Client: The target is a DUF922 domain-containing protein from unclassified Gemmatimonadota, possibly a single domain of it: MVQSDLVADQAFPWSAGRPLAWRDFQGSPPSEGSEGAKISYTLYSGWKCRGEVFEFRVIVGFRPRQSWVKAMVLNDSTQRRTILGHEQTHFDLAEVHARRMRRAFGDLVRPCARTDADLSAVAQRLALEEKAEQRRYDTETNHGLLADHQAAWSRDVTRRLGGS
The starting minibinder is: MSRYFSMILRASYNGDDYFTEFIFKFDNGTFVIRIKENSDGSFMVSAEADGNEIFSLFFKNEEELAKKMEDVLEYLEEFFKEFYKKR

This is the structural model for those sequences.
């Protein structure tokens, strides 16, 4: 179920061995606005009960056709590198939160005995926590323009994924 | 009454836009709850049954949404049971 939604969006999953590249940003940038690039990703998650057997899956998928970069970023060697790092950290942070969701659902006691409202509330709470941290990341880094804050965030997110 | 079903949560980030959808698939139809954050920080929560909008609710910020979300989802669960029970 989750895999088919990811395929239908032409998305690809987060992987430690598959860093983003600008060739992945295939969307048409807007003609106006101050942002040099935008990332689009989706957490594709789902669960299924068959009697008492509980299955939970979550994948973070990068969406190439909804992600874009302006030529001015590509034409500046510093911006090309630093903005890509900022977008990569957005994607990495999404994976941190996907792992949190997977752990939370894996720790549930008798999840198939819970109501749909209860399970949905757990999922929504975790989605709101990700949104809040993604917003804080952008605010504290000024969308990647504050180099020291950006580096600190990227190191912290990498540490949380278990890399160095 | 069987718990043989799939529930899907999609949480999407697209620049400044962030939304979630709960997709409930039944043998006799599909129900979708969409939670969309607008650029001004407000939220729209909409519900659809088989592609037809049932209602939309506006919340002026994340705090108001969070206060009400458990109650909204609980109400919709009961609505699902009655709506698709009759179909």
């Amino acid at each position: 179920m989750v895999q088919s939604d990811l395929v239908a969006d032409q998305a690809f999953p987060w992987s430690a061995g598959r860093p983003l590249a600008w060739r992945d940003f295939q969307g048409s940038p807007p003609s106006e606005g101050s942002e040099g690039a935008k990332i689009s990703y989706t957490l594709y998650s789902g669960w299924k009960c068959r009697g008492e057997v509980f299955e939970f899956r979550v994948i973070v998928g990068f969406r190439p056709r909804q992600s874009w970069v302006k030529a001015m970023v590509l034409n500046d060697s510093t911006q090309r590198r630093t903005i890509l790092g900022h977008e990569q950290t957005h994607f990495d942070l999404a994976e941190v939160h996907a792992r949190r969701m997977r752990r939370a659902f894996g720790d549930l006691v008798r999840p198939c005995a819970r109501t749909d409202a209860d399970l949905s509330a757990v999922a929504q709470r975790l989605a709101l926590e990700e949104k809040a941290e993604q917003r804080r990341y952008d605010t504290e880094t000024n969308h990647g323009l504050l180099a020291d804050h950006q580096a600190a965030w990227s190191r912290d997110v990498t540490r949380r994924l278990g890399g160095s | 009454m069987s718990r043989y079903f799939s529930m899907i949560l999609r949480a999407s980030y697209n620049g400044d836009d962030y939304f979630t959808e709960f997709i409930f698939k039944f043998d006799n139809g599909t129900f979708v709850i969409r939670i969309k954050e607008n650029s001004d920080g407000s939220f729209m929560v909409s519900a659809e049954a088989d592609g037809n909008e049932i209602f939309s609710l506006f919340f002026k910020n994340e705090e108001e949404l969070a206060k009400k979300m458990e109650d909204v989802l609980e109400y919709l669960e009961e609505f699902f049971k009655e709506f698709y029970k009759k179909r």
Where do they meet?

Consultant: The binder's first strand pairs with the target strand running from I39 to W47. Its other strands and its helix face a target helix that presents Q124, A127, K131 and R135. Every structure and binding effect here is computed, not measured.

Client: What does Y to F at position 18, in the binder's second strand, do?

Consultant: Predicted binding is improved. The tyrosine hydrogen-bonds to the target's E130 and A127 backbone. Phenylalanine gives up those bonds and rests against A127, E130 and K131, which suggests this patch prefers a nonpolar ring. This candidate becomes the reference, the design to beat.

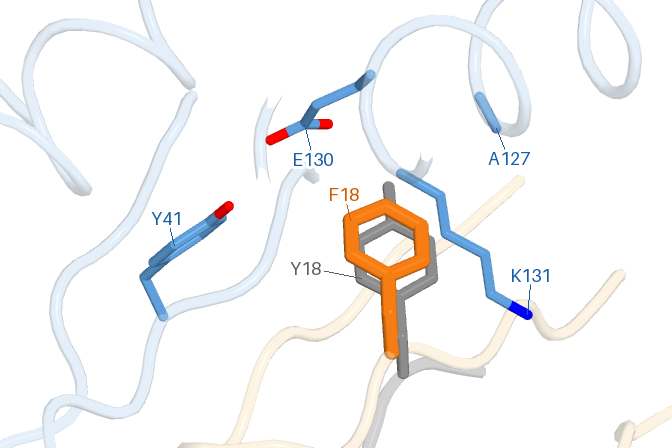
Y to F at binder position 18 near A127, E130 and K131, with the old side chain gray, the new orange and target residues blue. These views use one predicted model apiece and draw its polar contacts as dashes; the text counts only contacts that most of the models share.

Client: And F to L at position 5, R to K at 10 and Y to F at 13, all in the first strand?

Consultant: Together they improve predicted binding, and all carry forward. Position 5 loses only marginal contacts, and K10 preserves the salt bridge to the target's D9. The ring at 13 trades hydrogen bonds with the target's H90 and D138 for packing against E130 and K131. This candidate alone cannot apportion the credit.

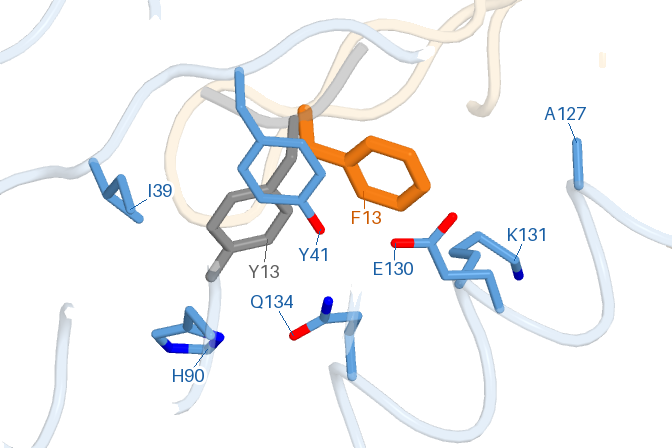
Y to F at binder position 13, with the target's Y41, H90, E130 and K131.

Client: What about A to L at position 11, F to Y at 18 and I to L at 35?

Consultant: Predicted binding is reduced, so the reference stays. L11 adds packing on the target's L43 and A127, but the ring at 18 leaves A127 and L128, and position 35, in the third strand, loses the target's Q124. The larger leucine may crowd its neighbours.

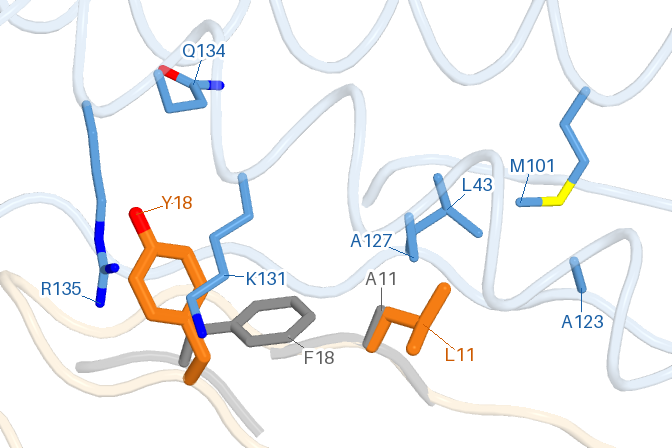
A to L at binder position 11 and F to Y at 18, near the target's L43, A127 and K131.

Client: Suppose L to Q at position 9, F to Y at 18 and E to Q at 37?

Consultant: That greatly reduces predicted binding. Q9 adds a hydrogen bond to the target's S45 but puts a polar group against A123. The hydroxyl returns at 18, and Q37, in the third strand, replaces salt bridges to the target's K131 and R135 with a hydrogen bond to K131. Any of these could contribute.

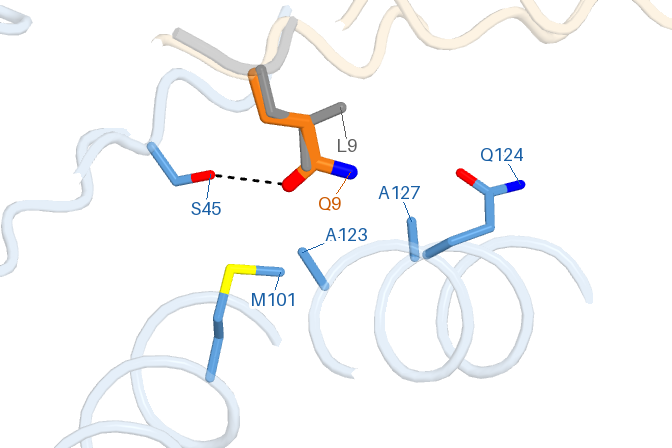
L to Q at binder position 9, beside the target's S45 and A123.

Client: How about S to M at position 2, G to R at 15 and I to V at 35?

Consultant: Predicted binding is sharply reduced. R15 forms salt bridges with the target's E35 and E87, but the glycine's backbone bond to I39 disappears, perhaps because this loop needs glycine's flexibility. V35 only grazes the target's Q124, and M2 makes no lasting contact.

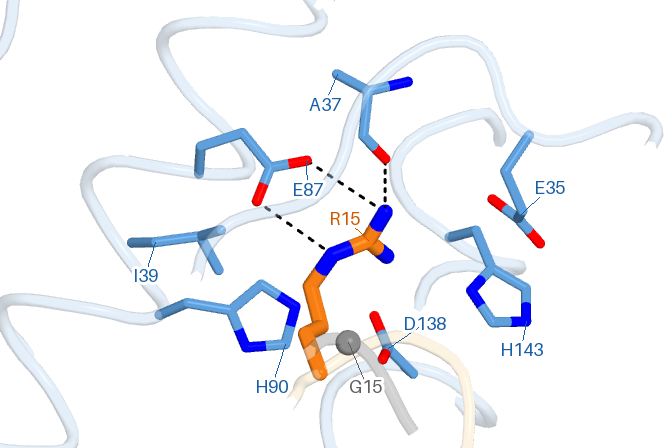
G to R at binder position 15, among the target's E35, I39 and E87.

Client: What comes of M to A at position 1 and F to Y at 13?

Consultant: The pair reduces predicted binding. Position 1 hardly reaches the target to begin with. Y13 regains a hydrogen bond to the target's D138 but leaves E130 and K131, making it the likelier cause.

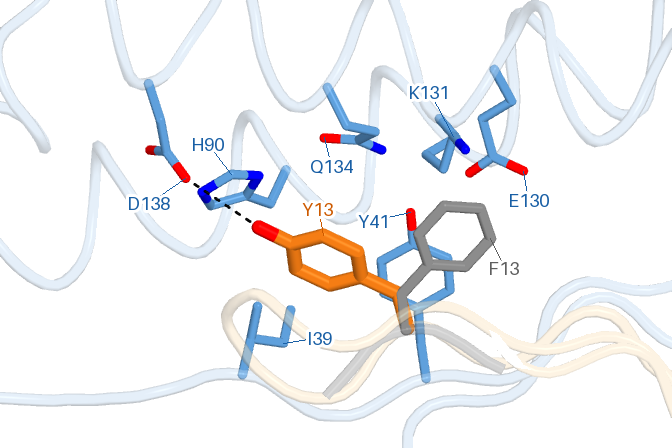
F to Y at binder position 13, with the target's H90, E130, K131 and D138.

Client: And F to M at position 18 alone?

Consultant: Predicted binding is greatly reduced. Methionine keeps contact with the target's K131 but loses A127 and L128. Being hydrophobic seems insufficient here, as a flexible chain covers less of the helix than a flat ring.

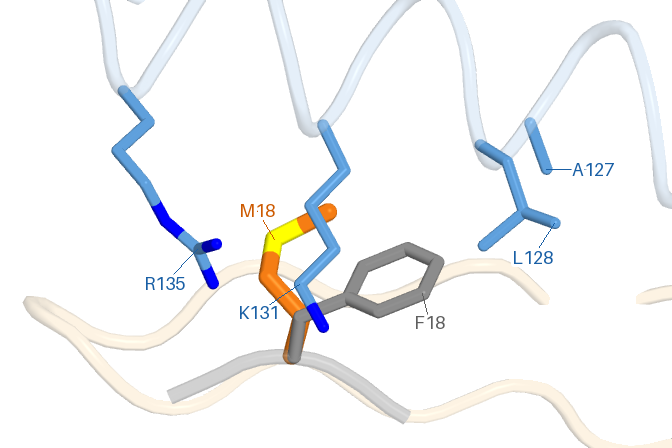
F to M at binder position 18, facing the target's A127, L128 and K131.

Client: What about G to W at position 15 with E to W at 37?

Consultant: Predicted binding is heavily reduced. The complex cannot be modelled reliably, so the new contacts are unknown. Bulky rings replace a glycine that bonds to the target's I39 and an acid that pairs with K131 and R135, and either could be disruptive.

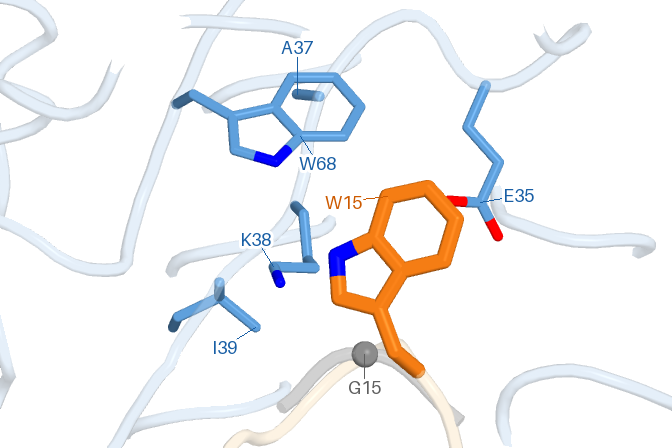
G to W at binder position 15, overlaid on the reference's pose near the target's E35, K38 and I39.

Client: In the binder's helix, what of E to L at position 62, E to Y at 70 and E to M at 74?

Consultant: There is a large reduction in predicted binding. Y70 removes a like charge near the target's D118, and M74 still touches A117. However, L62 forfeits the salt bridge to the target's K131 and most contact with L128, which may outweigh any relief.

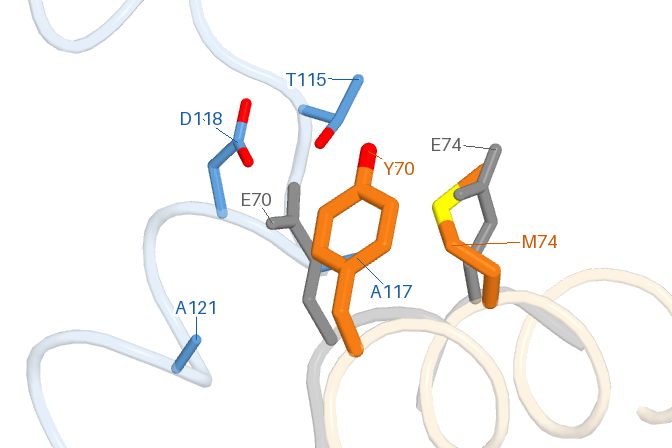
E to Y at binder position 70 and E to M at 74, near the target's A117 and D118.

Client: What does F to Y at position 13 do by itself?

Consultant: It reduces predicted binding. Again the ring exchanges the target's E130 and K131 for H90 and a hydrogen bond to D138. This isolates the hydroxyl as unfavorable, possibly because the bond does not repay the cost of burying it.

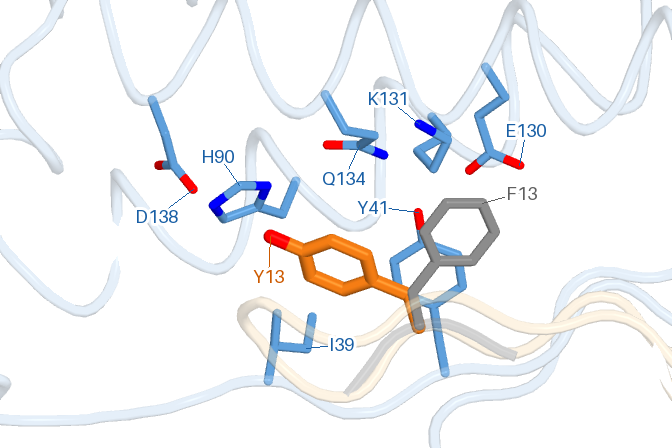
F to Y at binder position 13, surrounded by the target's Y41, H90, E130 and D138.

Client: And E to Q at position 37 with E to D at 77?

Consultant: Predicted binding is reduced with these. The shorter D77 in the binder's helix withdraws from the target's acidic D116, while Q37 again loses the salt bridges to K131 and R135. The missing charge at 37 is plausibly responsible, though it is not isolated.

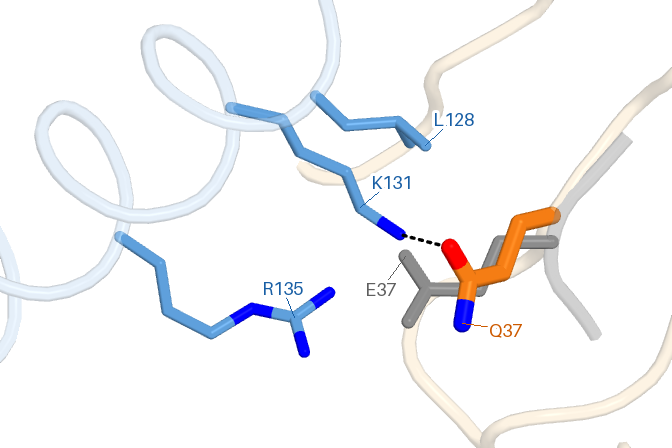
E to Q at binder position 37, opposite the target's K131 and R135.

Client: How do M to N at position 7 and E to W at 74 fare?

Consultant: Predicted binding is essentially unchanged, and the reference stands. N7 still lies against the target's W47 and adds a backbone bond to it, while W74 touches A117 as glutamate does. Both positions look tolerant, unless their effects cancel.

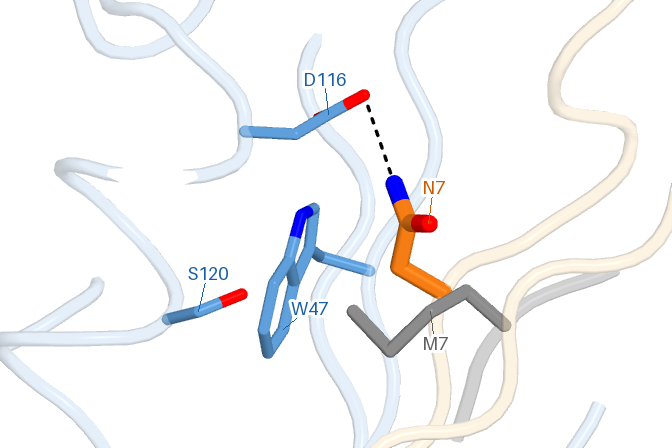
M to N at binder position 7, next to the target's W47.

Client: What about S to M at position 12 and F to T at 13?

Consultant: These leave predicted binding much reduced. M12 cannot keep serine's hydrogen bond to the target's T42. T13 bonds to Y41 but no longer reaches E130 or K131, and the binder's G15 loses its bond to the target's I39. This end of the strand pairing probably loosens.

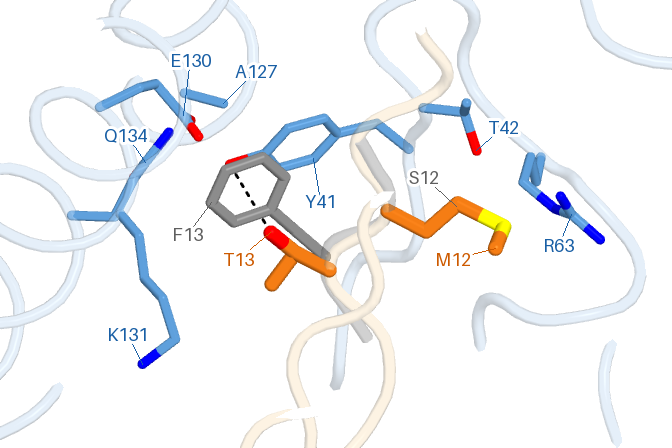
S to M at binder position 12 and F to T at 13, along the target's Y41 and T42.

Client: And L to F at position 73, in the binder's helix?

Consultant: This substitution improves predicted binding and enters the reference. The ring keeps leucine's contacts with the target's A117, S120 and A121 and extends to Q124. Those small target side chains appear to leave room for a larger partner.

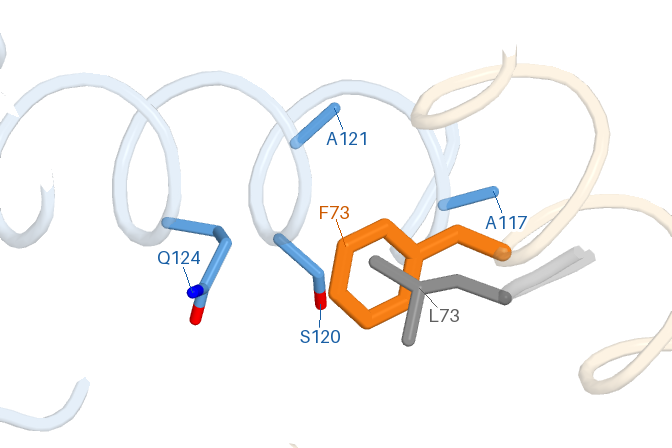
L to F at binder position 73, against the target's A117, S120, A121 and Q124.

Client: What about N to S at position 14 and E to L at 77?

Consultant: Predicted binding is improved, and both are kept. S14, in the first strand, retains the hydrogen bond to the target's K38 and adds one to S40. L77 gives up a bond to the target's A117 backbone but packs on D116 and A117 without charge repulsion. Either could account for the gain.

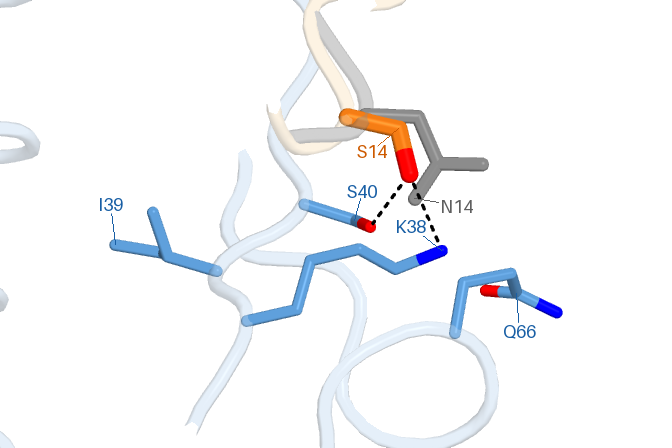
N to S at binder position 14, beside the target's K38 and S40.

Client: Which design is best overall?

Consultant: That last candidate, whose predicted binding is greatly improved over the start, with a confidently modelled interface. It carries L5, K10, F13, S14, F18, F73 and L77: MSRYLSMILKASFSGDDFFTEFIFKFDNGTFVIRIKENSDGSFMVSAEADGNEIFSLFFKNEEELAKKMEDVFEYLLEFFKEFYKKR

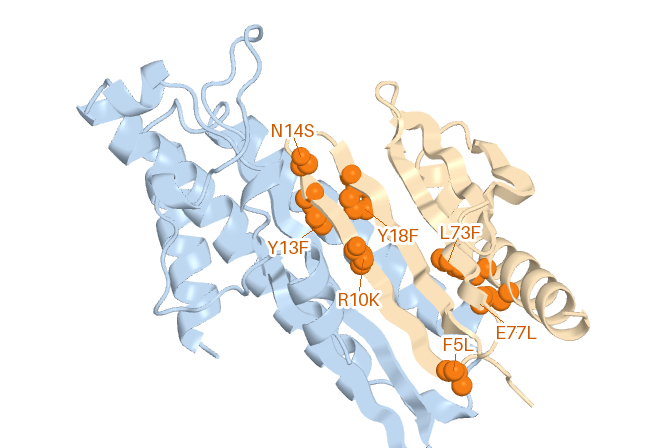
The final complex, with the target pale blue, the binder pale orange and side chains that differ from the start as orange spheres.

Client: So what does this target want from a binder?

Consultant: The predictions favor backbone pairing from binder positions 9, 11, 13 and 15 to the target strand, with phenylalanines at 13, 18 and 73 covering the target helix. Those rings have the firmest support, from single substitutions.

Combined substitutions more tentatively favor glycine at 15, serines at 12 and 14, leucine at 77, and glutamates at 37 and 62 facing the target's basic K131 and R135. They disfavor bulk at 15 and neutralizing those glutamates. The clearest things to avoid are tyrosine at 13 or 18 and methionine at 18: at these positions, nonpolar ring packing is predicted to serve better than added hydrogen bonds.